Tuning a nanobody against bacterial methionine aminopeptidase A

The target, methionine aminopeptidase A from bacteria: MGDTITLLSRREIEKMRQAGQLAAALLDHLAPMVQPGITTLELNDEAEKWTKAHGAISAPLGYNGFPKSICTSINEVICHGIPHRKRVLQAGDIINVDVTPIVDGYHGDCSRTFFVGTPSPVAEKLVKVTEECLRLGIEAVKPGGKIGDIGAAIQSHAEAQGFSVVRDFVGHGISKIFHTAPQIPHYGKAGKGKRLRPGMVFTIEPMINEGTWEAVLLDDGWTAITKDGKLSAQFEHTIAVTEDGVEILTLGE

The starting nanobody: QVQLVESGGGLVQAGGSLRLSCAASGFIFDNYEMRWYRQAPGKEREWVAAIDGDDGDTYYADSVKGRFTISRDNAKNTVYLQMNSLKPEDTAVYYCNVKVIVFKGMLKDYWGQGTQVTVSA

In silico complex, binder last:
Amino acid sequence: MGDTITLLSRREIEKMRQAGQLAAALLDHLAPMVQPGITTLELNDEAEKWTKAHGAISAPLGYNGFPKSICTSINEVICHGIPHRKRVLQAGDIINVDVTPIVDGYHGDCSRTFFVGTPSPVAEKLVKVTEECLRLGIEAVKPGGKIGDIGAAIQSHAEAQGFSVVRDFVGHGISKIFHTAPQIPHYGKAGKGKRLRPGMVFTIEPMINEGTWEAVLLDDGWTAITKDGKLSAQFEHTIAVTEDGVEILTLGE
Amino acid sequence: QVQLVESGGGLVQAGGSLRLSCAASGFIFDNYEMRWYRQAPGKEREWVAAIDGDDGDTYYADSVKGRFTISRDNAKNTVYLQMNSLKPEDTAVYYCNVKVIVFKGMLKDYWGQGTQVTVSA
């Protein structure tokens, strides 16, 4: 067993960028469908159709038995919600749509939380703060910095706004392998963890809860919900550590 | 498939020593924090020691500090627990543990079958 964190070459990062741009484009394509009355299965089926039409493969489908092409996580669902014909979007919902197309063997892992119609004030604040948490986490990425700098920035902002950071799920290394080293907690202490080096590629995907950080895994073995039934929001990018800082591979055009 | 297999348990007199081993497979061993837990009859499983995957920092429960040493051999995908100055209250089934990412950030605990340590007075 040798060195465990892969440093991608410039050519490999270009391949990651292509996959990441497709992931962003897929989310842009799905965004206008996120309306009251649509089912999460309809979102899934459109995502799968679009992905195939663009010469790509949906990484979640069949991965460790996951049964669908995307994750759709509504309101108190923290993550890994399974698209289903009976899950109908309602006005006031928030929904995270999490996509991972594989392009030429490389993964682009990205998610956004959308409003279904007009959100409640607390839902609006939670989603805004969660997106800010992702931005601040990404801004903490510097060559020579530490992995803990990322989680510290996220946790500090979320808690200052009265929210909490989910502990049971982490960002992860990604390239031709969907899930690999390093683990990227969205909480922690600055200056802790492995040093960030140019060529590292990983996700940052904070899940921020309205109430308690605690999660409960449902009997389907995938769906995680908040323990208190309150809202959760998530945003995710795949990023590369560069010589000068950070590049967001899933930013899009 | 993640597998953890403990060995090295047995019967020992108080004041004695044992060395437990945990052979790991099915994940990139070098990157993961490895942990030992123990469970005495009728009690909840309790944490004993941990060793980081990156810099090899070690951590211990207060009840075992100075007596137990956790170590790892990355070439053999094996974590060890050296137990010295054993006391009857160390009697328990000892479990090796790792948390591995299984899907989109989800961490899953994997446990070995355990190895019995019995310390006689």

The nanobody's CDR3 loop reaches into a pocket on the target lined by aromatic residues such as Tyr63, Phe66, His80 and Trp222, along with the acidic Asp98 and Asp109. CDR1 sits by the target's Thr4 and Ala181, and CDR2 by its Lys194. Residues are numbered sequentially along each chain, with no antibody numbering scheme. All structures and binding outcomes here come from computation, not experiment.

Each round mutates the current lead, at first the starting nanobody, and compares the variant with it.

1. Is the V102G variant predicted to be a stronger binder than the current lead, or a weaker one? A weaker one. The binder's Val102, in CDR3, makes a backbone hydrogen bond to the target's Asn64, and with glycine there the complex cannot be modelled reliably. Glycine has the backbone atoms for that bond, so the likelier problem is flexibility: branched valine may help hold the loop in shape.

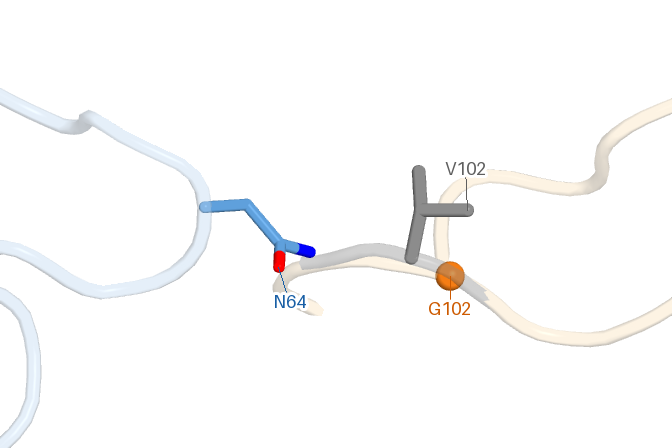
V102G near the target's Asn64, with the old side chain in gray, the new one in orange and target residues in blue. The close-ups each come from a single predicted structure, whose polar contacts are dashed; the text goes by what most predictions agree on, which may be fewer bonds.

2. Should we expect the target to be bound less tightly after F103L? Yes, far less tightly. The binder's Phe103 nestles among the target's Pro60, Tyr63, Phe66, Cys71, His80 and Trp222, while the leucine variant finds no convincing placement. Leucine is hydrophobic too, but it is smaller and has no flat ring, which probably makes it a poor fit among so many aromatics.

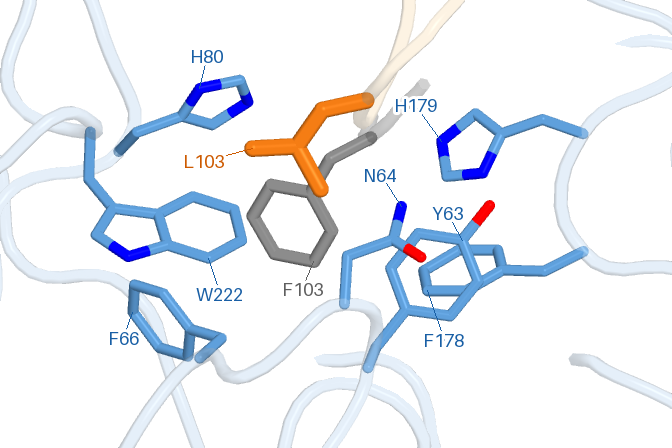
F103L among the target's Tyr63, Phe66, His80 and Trp222.

3. Does V102D + K104L + M106L weaken or strengthen predicted binding? It weakens it greatly. In the current lead's CDR3, Val102 bonds to the target's Asn64, Lys104 forms salt bridges with its Asp98 and Asp109, and Met106 rests against its His80, Phe169 and Trp222. The variant's pose is too uncertain to read. Removing a positive charge and adding a negative one near an acidic pocket looks unfavorable, but the loss cannot be assigned to any single mutation.

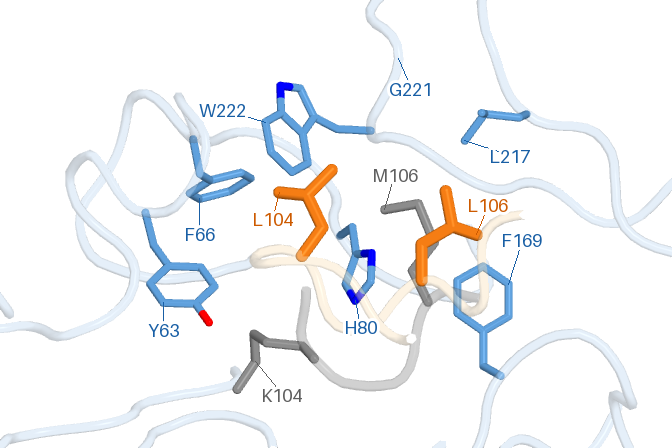
K104L + M106L, with the variant laid onto the earlier design's pose near the target's His80, Phe169 and Trp222.

4. With M106S, do the predictions point to a stronger binder or a weaker one? A weaker one. The binder's Met106 lays a long, flexible, nonpolar chain against the target's His80, Phe169 and Trp222. The serine variant has no dependable pose, though a side chain this short and polar would presumably leave those rings uncovered.

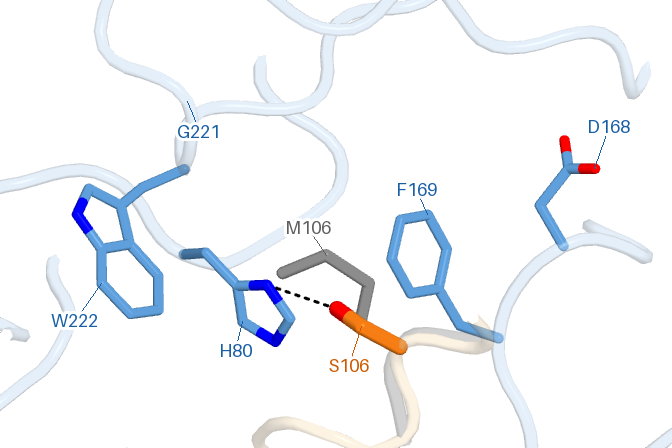
M106S beside the target's His80, Phe169 and Trp222.

5. Is the target predicted to be held less tightly after L107F? Yes, less tightly. Leu107 in CDR3 lies against the target's Asp168 and Val170, and with phenylalanine the binder's position becomes uncertain. A rigid ring may be harder to accommodate here than leucine, though no trustworthy structure shows a clash.

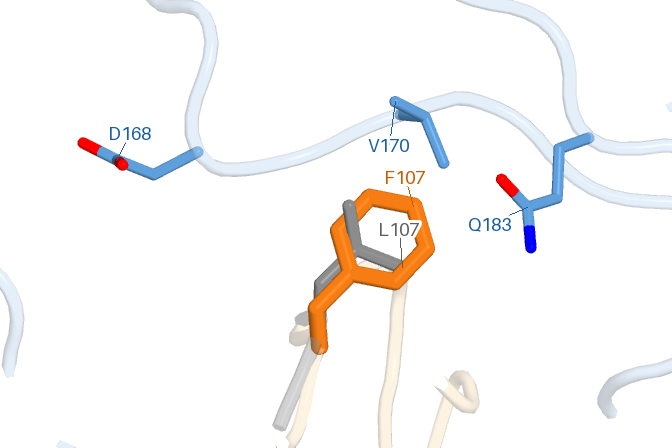
L107F near the target's Asp168 and Val170.

6. Does G53Y weaken or strengthen the computed binding? It strengthens it. Gly53 in CDR2 only grazes the target's Lys194, whereas tyrosine leans on both Lys194 and Ala181. Nearby, the binder's Asn31 gains a hydrogen bond to the target's Thr180, and its Asp52 a salt bridge to Lys194. The ring seems to fill unused space and settle the neighboring loops. This variant becomes the current lead.

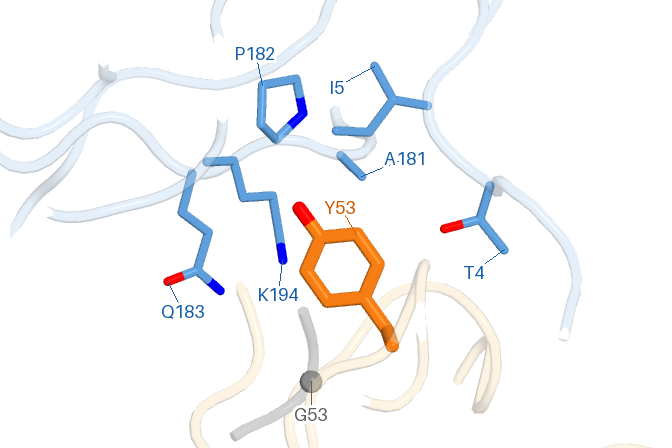
G53Y with the target's Thr4, Ile5, Ala181 and Lys194.

7. Which better describes N31Q in the predictions, a stronger binder or a weaker one? A stronger one. Asn31 in CDR1 hydrogen-bonds to the target's Thr180. Glutamine keeps that bond, lies against Thr180 and Ala181, and adds a hydrogen bond to the Ala181 backbone. That closer engagement with the target's loop plausibly explains the gain, and N31Q joins G53Y in the current lead.

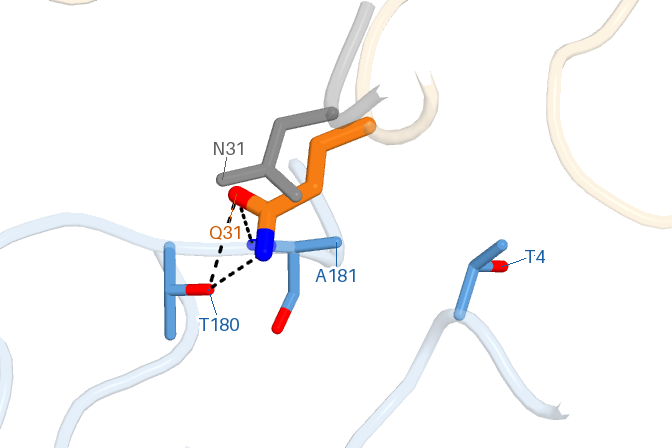
N31Q beside the target's Thr180 and Ala181.

8. Will Y53D leave the target less tightly bound in the model? Yes, less tightly. In the current lead, the binder's Tyr53 spreads across the target's Thr4, Ile5, Ala181 and Lys194. Aspartate trades all of that packing for a salt bridge to Lys194. The charges match, but apparently not well enough to pay for the surface left bare. Tyr53 stays.

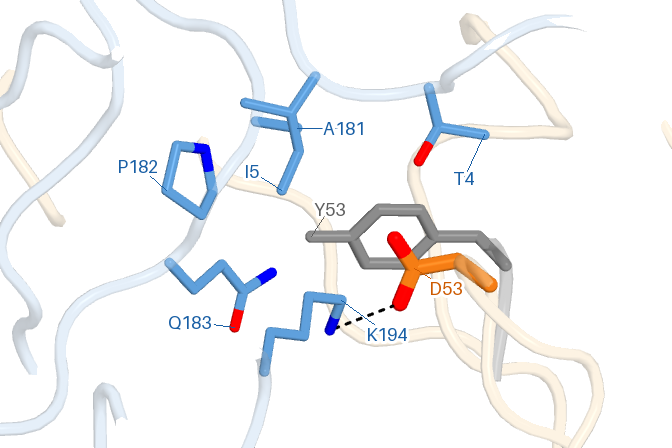
Y53D with the target's Thr4, Ile5, Ala181 and Lys194.

9. Is D54H expected to weaken or strengthen binding? To weaken it. Asp54 in CDR2 touches the target's Lys194 and forms a salt bridge with it. Histidine rests on the target's Gly193 and Lys194 without that bridge. The binder's Gln31 also stops packing on Thr180, and its Tyr53 on Ala181. In this setting, the lost charge pair and the loosened neighbors probably both count against it.

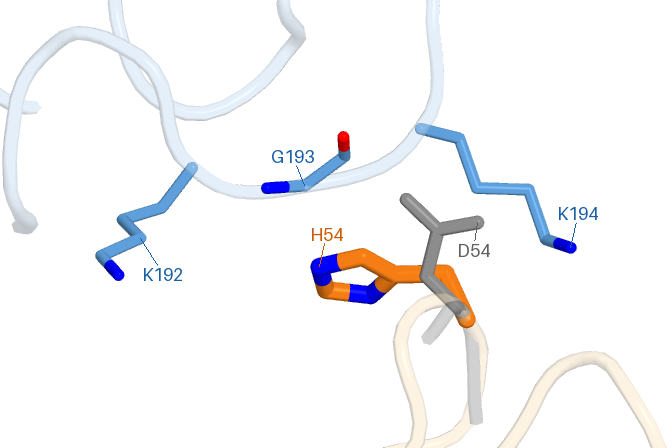
D54H near the target's Gly193 and Lys194, with the old binder laid onto the new pose.

10. Does L107V give a stronger or a weaker predicted binder? A weaker one. Leucine and valine at this CDR3 position both make a backbone-to-backbone hydrogen bond with the target's Asp168 and touch its Val170, so the contacts do not explain the drop. Since phenylalanine also fared worse, leucine's particular size and shape may suit the spot.

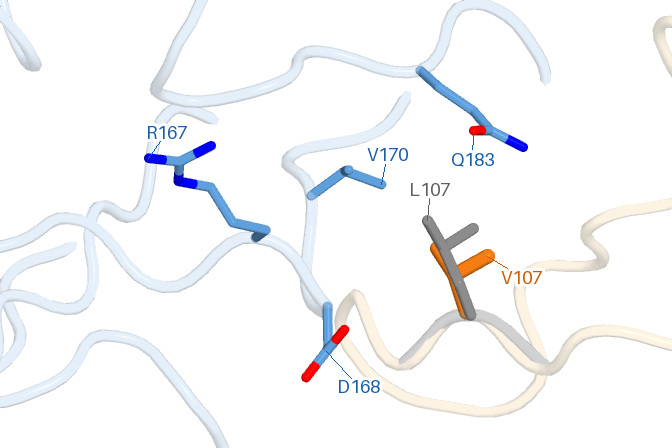
L107V beside the target's Asp168 and Val170.

11. Do the predictions show the target bound less tightly after Q31D + Y53D + D54H? No, more tightly. The binder's Asp31 keeps glutamine's contacts with the target's Thr180 and Ala181. Asp53 gives up tyrosine's packing for a salt bridge and a backbone hydrogen bond to the target's Lys194. His54 leaves Lys194, where aspartate had been paired, and settles on the target's Asp3, Thr4 and Ile5. In CDR1, Ile28 picks up the target's Ile177 while Asp30 lets go of Thr4.

   Y53D and D54H each hurt alone, but together they appear to swap jobs: position 53 supplies the charge, and position 54 the ring that covers the target's N-terminal segment. Q31D came with them, so its share is unknown. All three pass into the current lead.

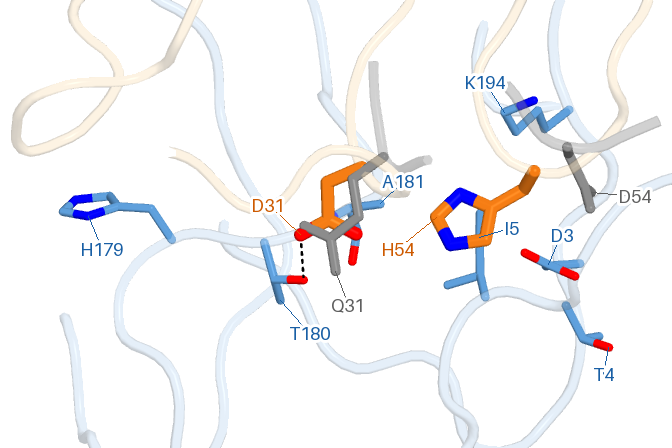
D54H and Q31D with the target's Asp3, Thr4, Ile5, Thr180, Ala181 and Lys194.

12. Does K104T weaken or strengthen binding, as modelled? It weakens it sharply. The binder's Lys104 runs past the target's Cys71, His80 and Phe178 to pair with Asp98 and Asp109 and hydrogen-bond to Thr100, while its backbone bonds to His80 and His179. The threonine variant yields no credible pose. Short and uncharged, threonine presumably can neither reach the acidic residues nor balance them.

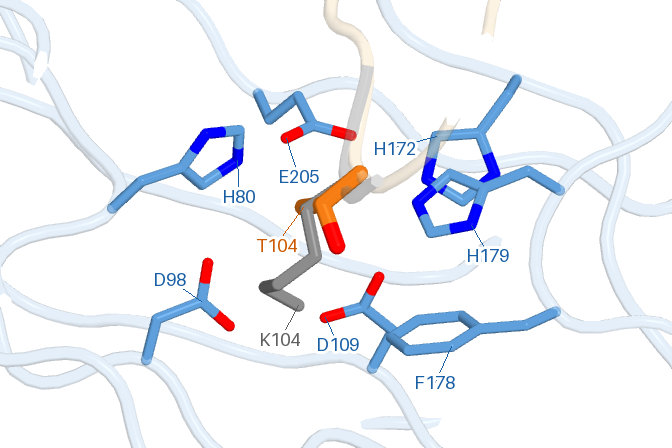
K104T near the target's His80, Asp98, Asp109 and Phe178.

13. Is the D57S variant a stronger or a weaker binder by prediction? A weaker one. Neither aspartate nor serine at this CDR2 position makes lasting contact with the target. Yet the binder's His54 slips off the target's Thr4 and Ile5 toward Lys194, and Asp53 loses its backbone bond to that lysine. Asp57 may therefore help indirectly, by supporting the loop's shape.

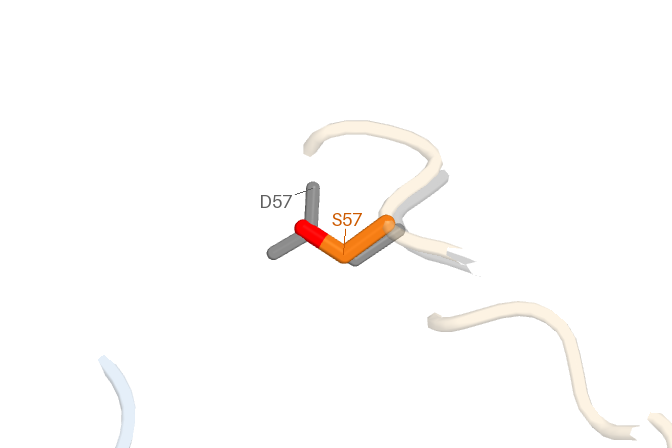
D57S, with no target residue close enough to be drawn.

14. Is the target expected to be bound less tightly after D52E? No, about equally tightly. Aspartate and glutamate at this CDR2 position both form a salt bridge with the target's Lys194, whose flexible side chain can probably adjust to the extra length. With nothing gained, the current lead keeps Asp52.

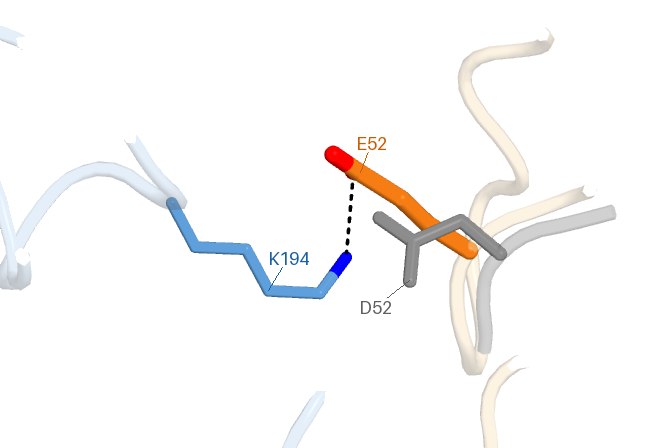
D52E beside the target's Lys194.

15. Does G56R weaken or strengthen predicted binding? It weakens it substantially. Neither residue at this CDR2 position holds a stable contact with the target. The binder's Ile101 gains a contact with the target's His172, but Asp53 loses its backbone bond to Lys194 and His54 comes off Ile5. Glycine may permit a turn that arginine distorts, and a positive charge could also disturb the acidic cluster facing Lys194.

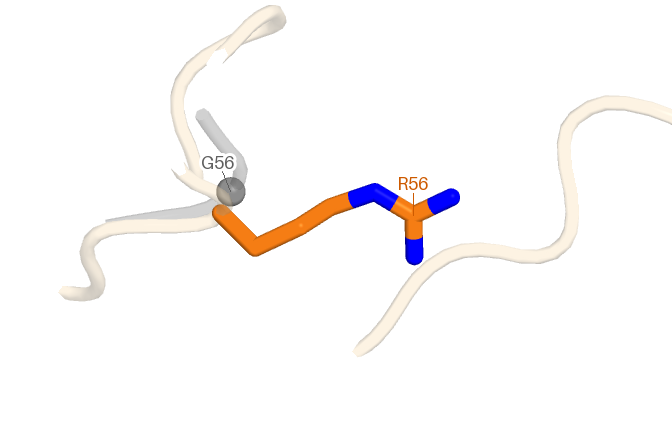
G56R with the old binder laid onto the new pose, and no target residue close enough to be drawn.

The best design overall comes from round 11 and carries N31D + G53D + D54H relative to the start. It is predicted to bind far better than the starting nanobody, with a confidently modelled interface.

Its sequence: QVQLVESGGGLVQAGGSLRLSCAASGFIFDDYEMRWYRQAPGKEREWVAAIDDHDGDTYYADSVKGRFTISRDNAKNTVYLQMNSLKPEDTAVYYCNVKVIVFKGMLKDYWGQGTQVTVSA

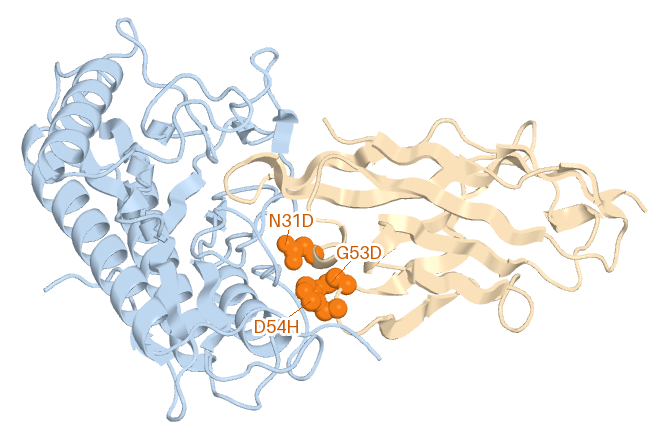
The final complex, with the target in pale blue, the binder in pale orange and the side chains that differ from the start as orange spheres.

So what does this target want? In the pocket, the predictions favor the original CDR3: an aromatic Phe103 among the target's rings, a long, positive Lys104 reaching its Asp98 and Asp109, and a long, nonpolar Met106 against its Phe169 and Trp222. On either side they prefer the binder's Val102 to glycine, and its Leu107 to both phenylalanine and valine.

Outside the pocket, they favor a polar side chain at binder position 31 that bonds to the target's Thr180 and the backbone of Ala181. They also favor acidic CDR2 residues around the target's Lys194, supplied here by Asp52, Asp53 and Asp55, with glutamate serving as well at 52. A ring at binder position 53 or 54 should cover the target's Thr4 and Ile5, and those two positions are best designed together.

The predictions argue against shrinking the CDR3 anchors, removing the charge of Lys104, or treating the binder's Gly56 and Asp57 as free to change just because they make no lasting contact with the target.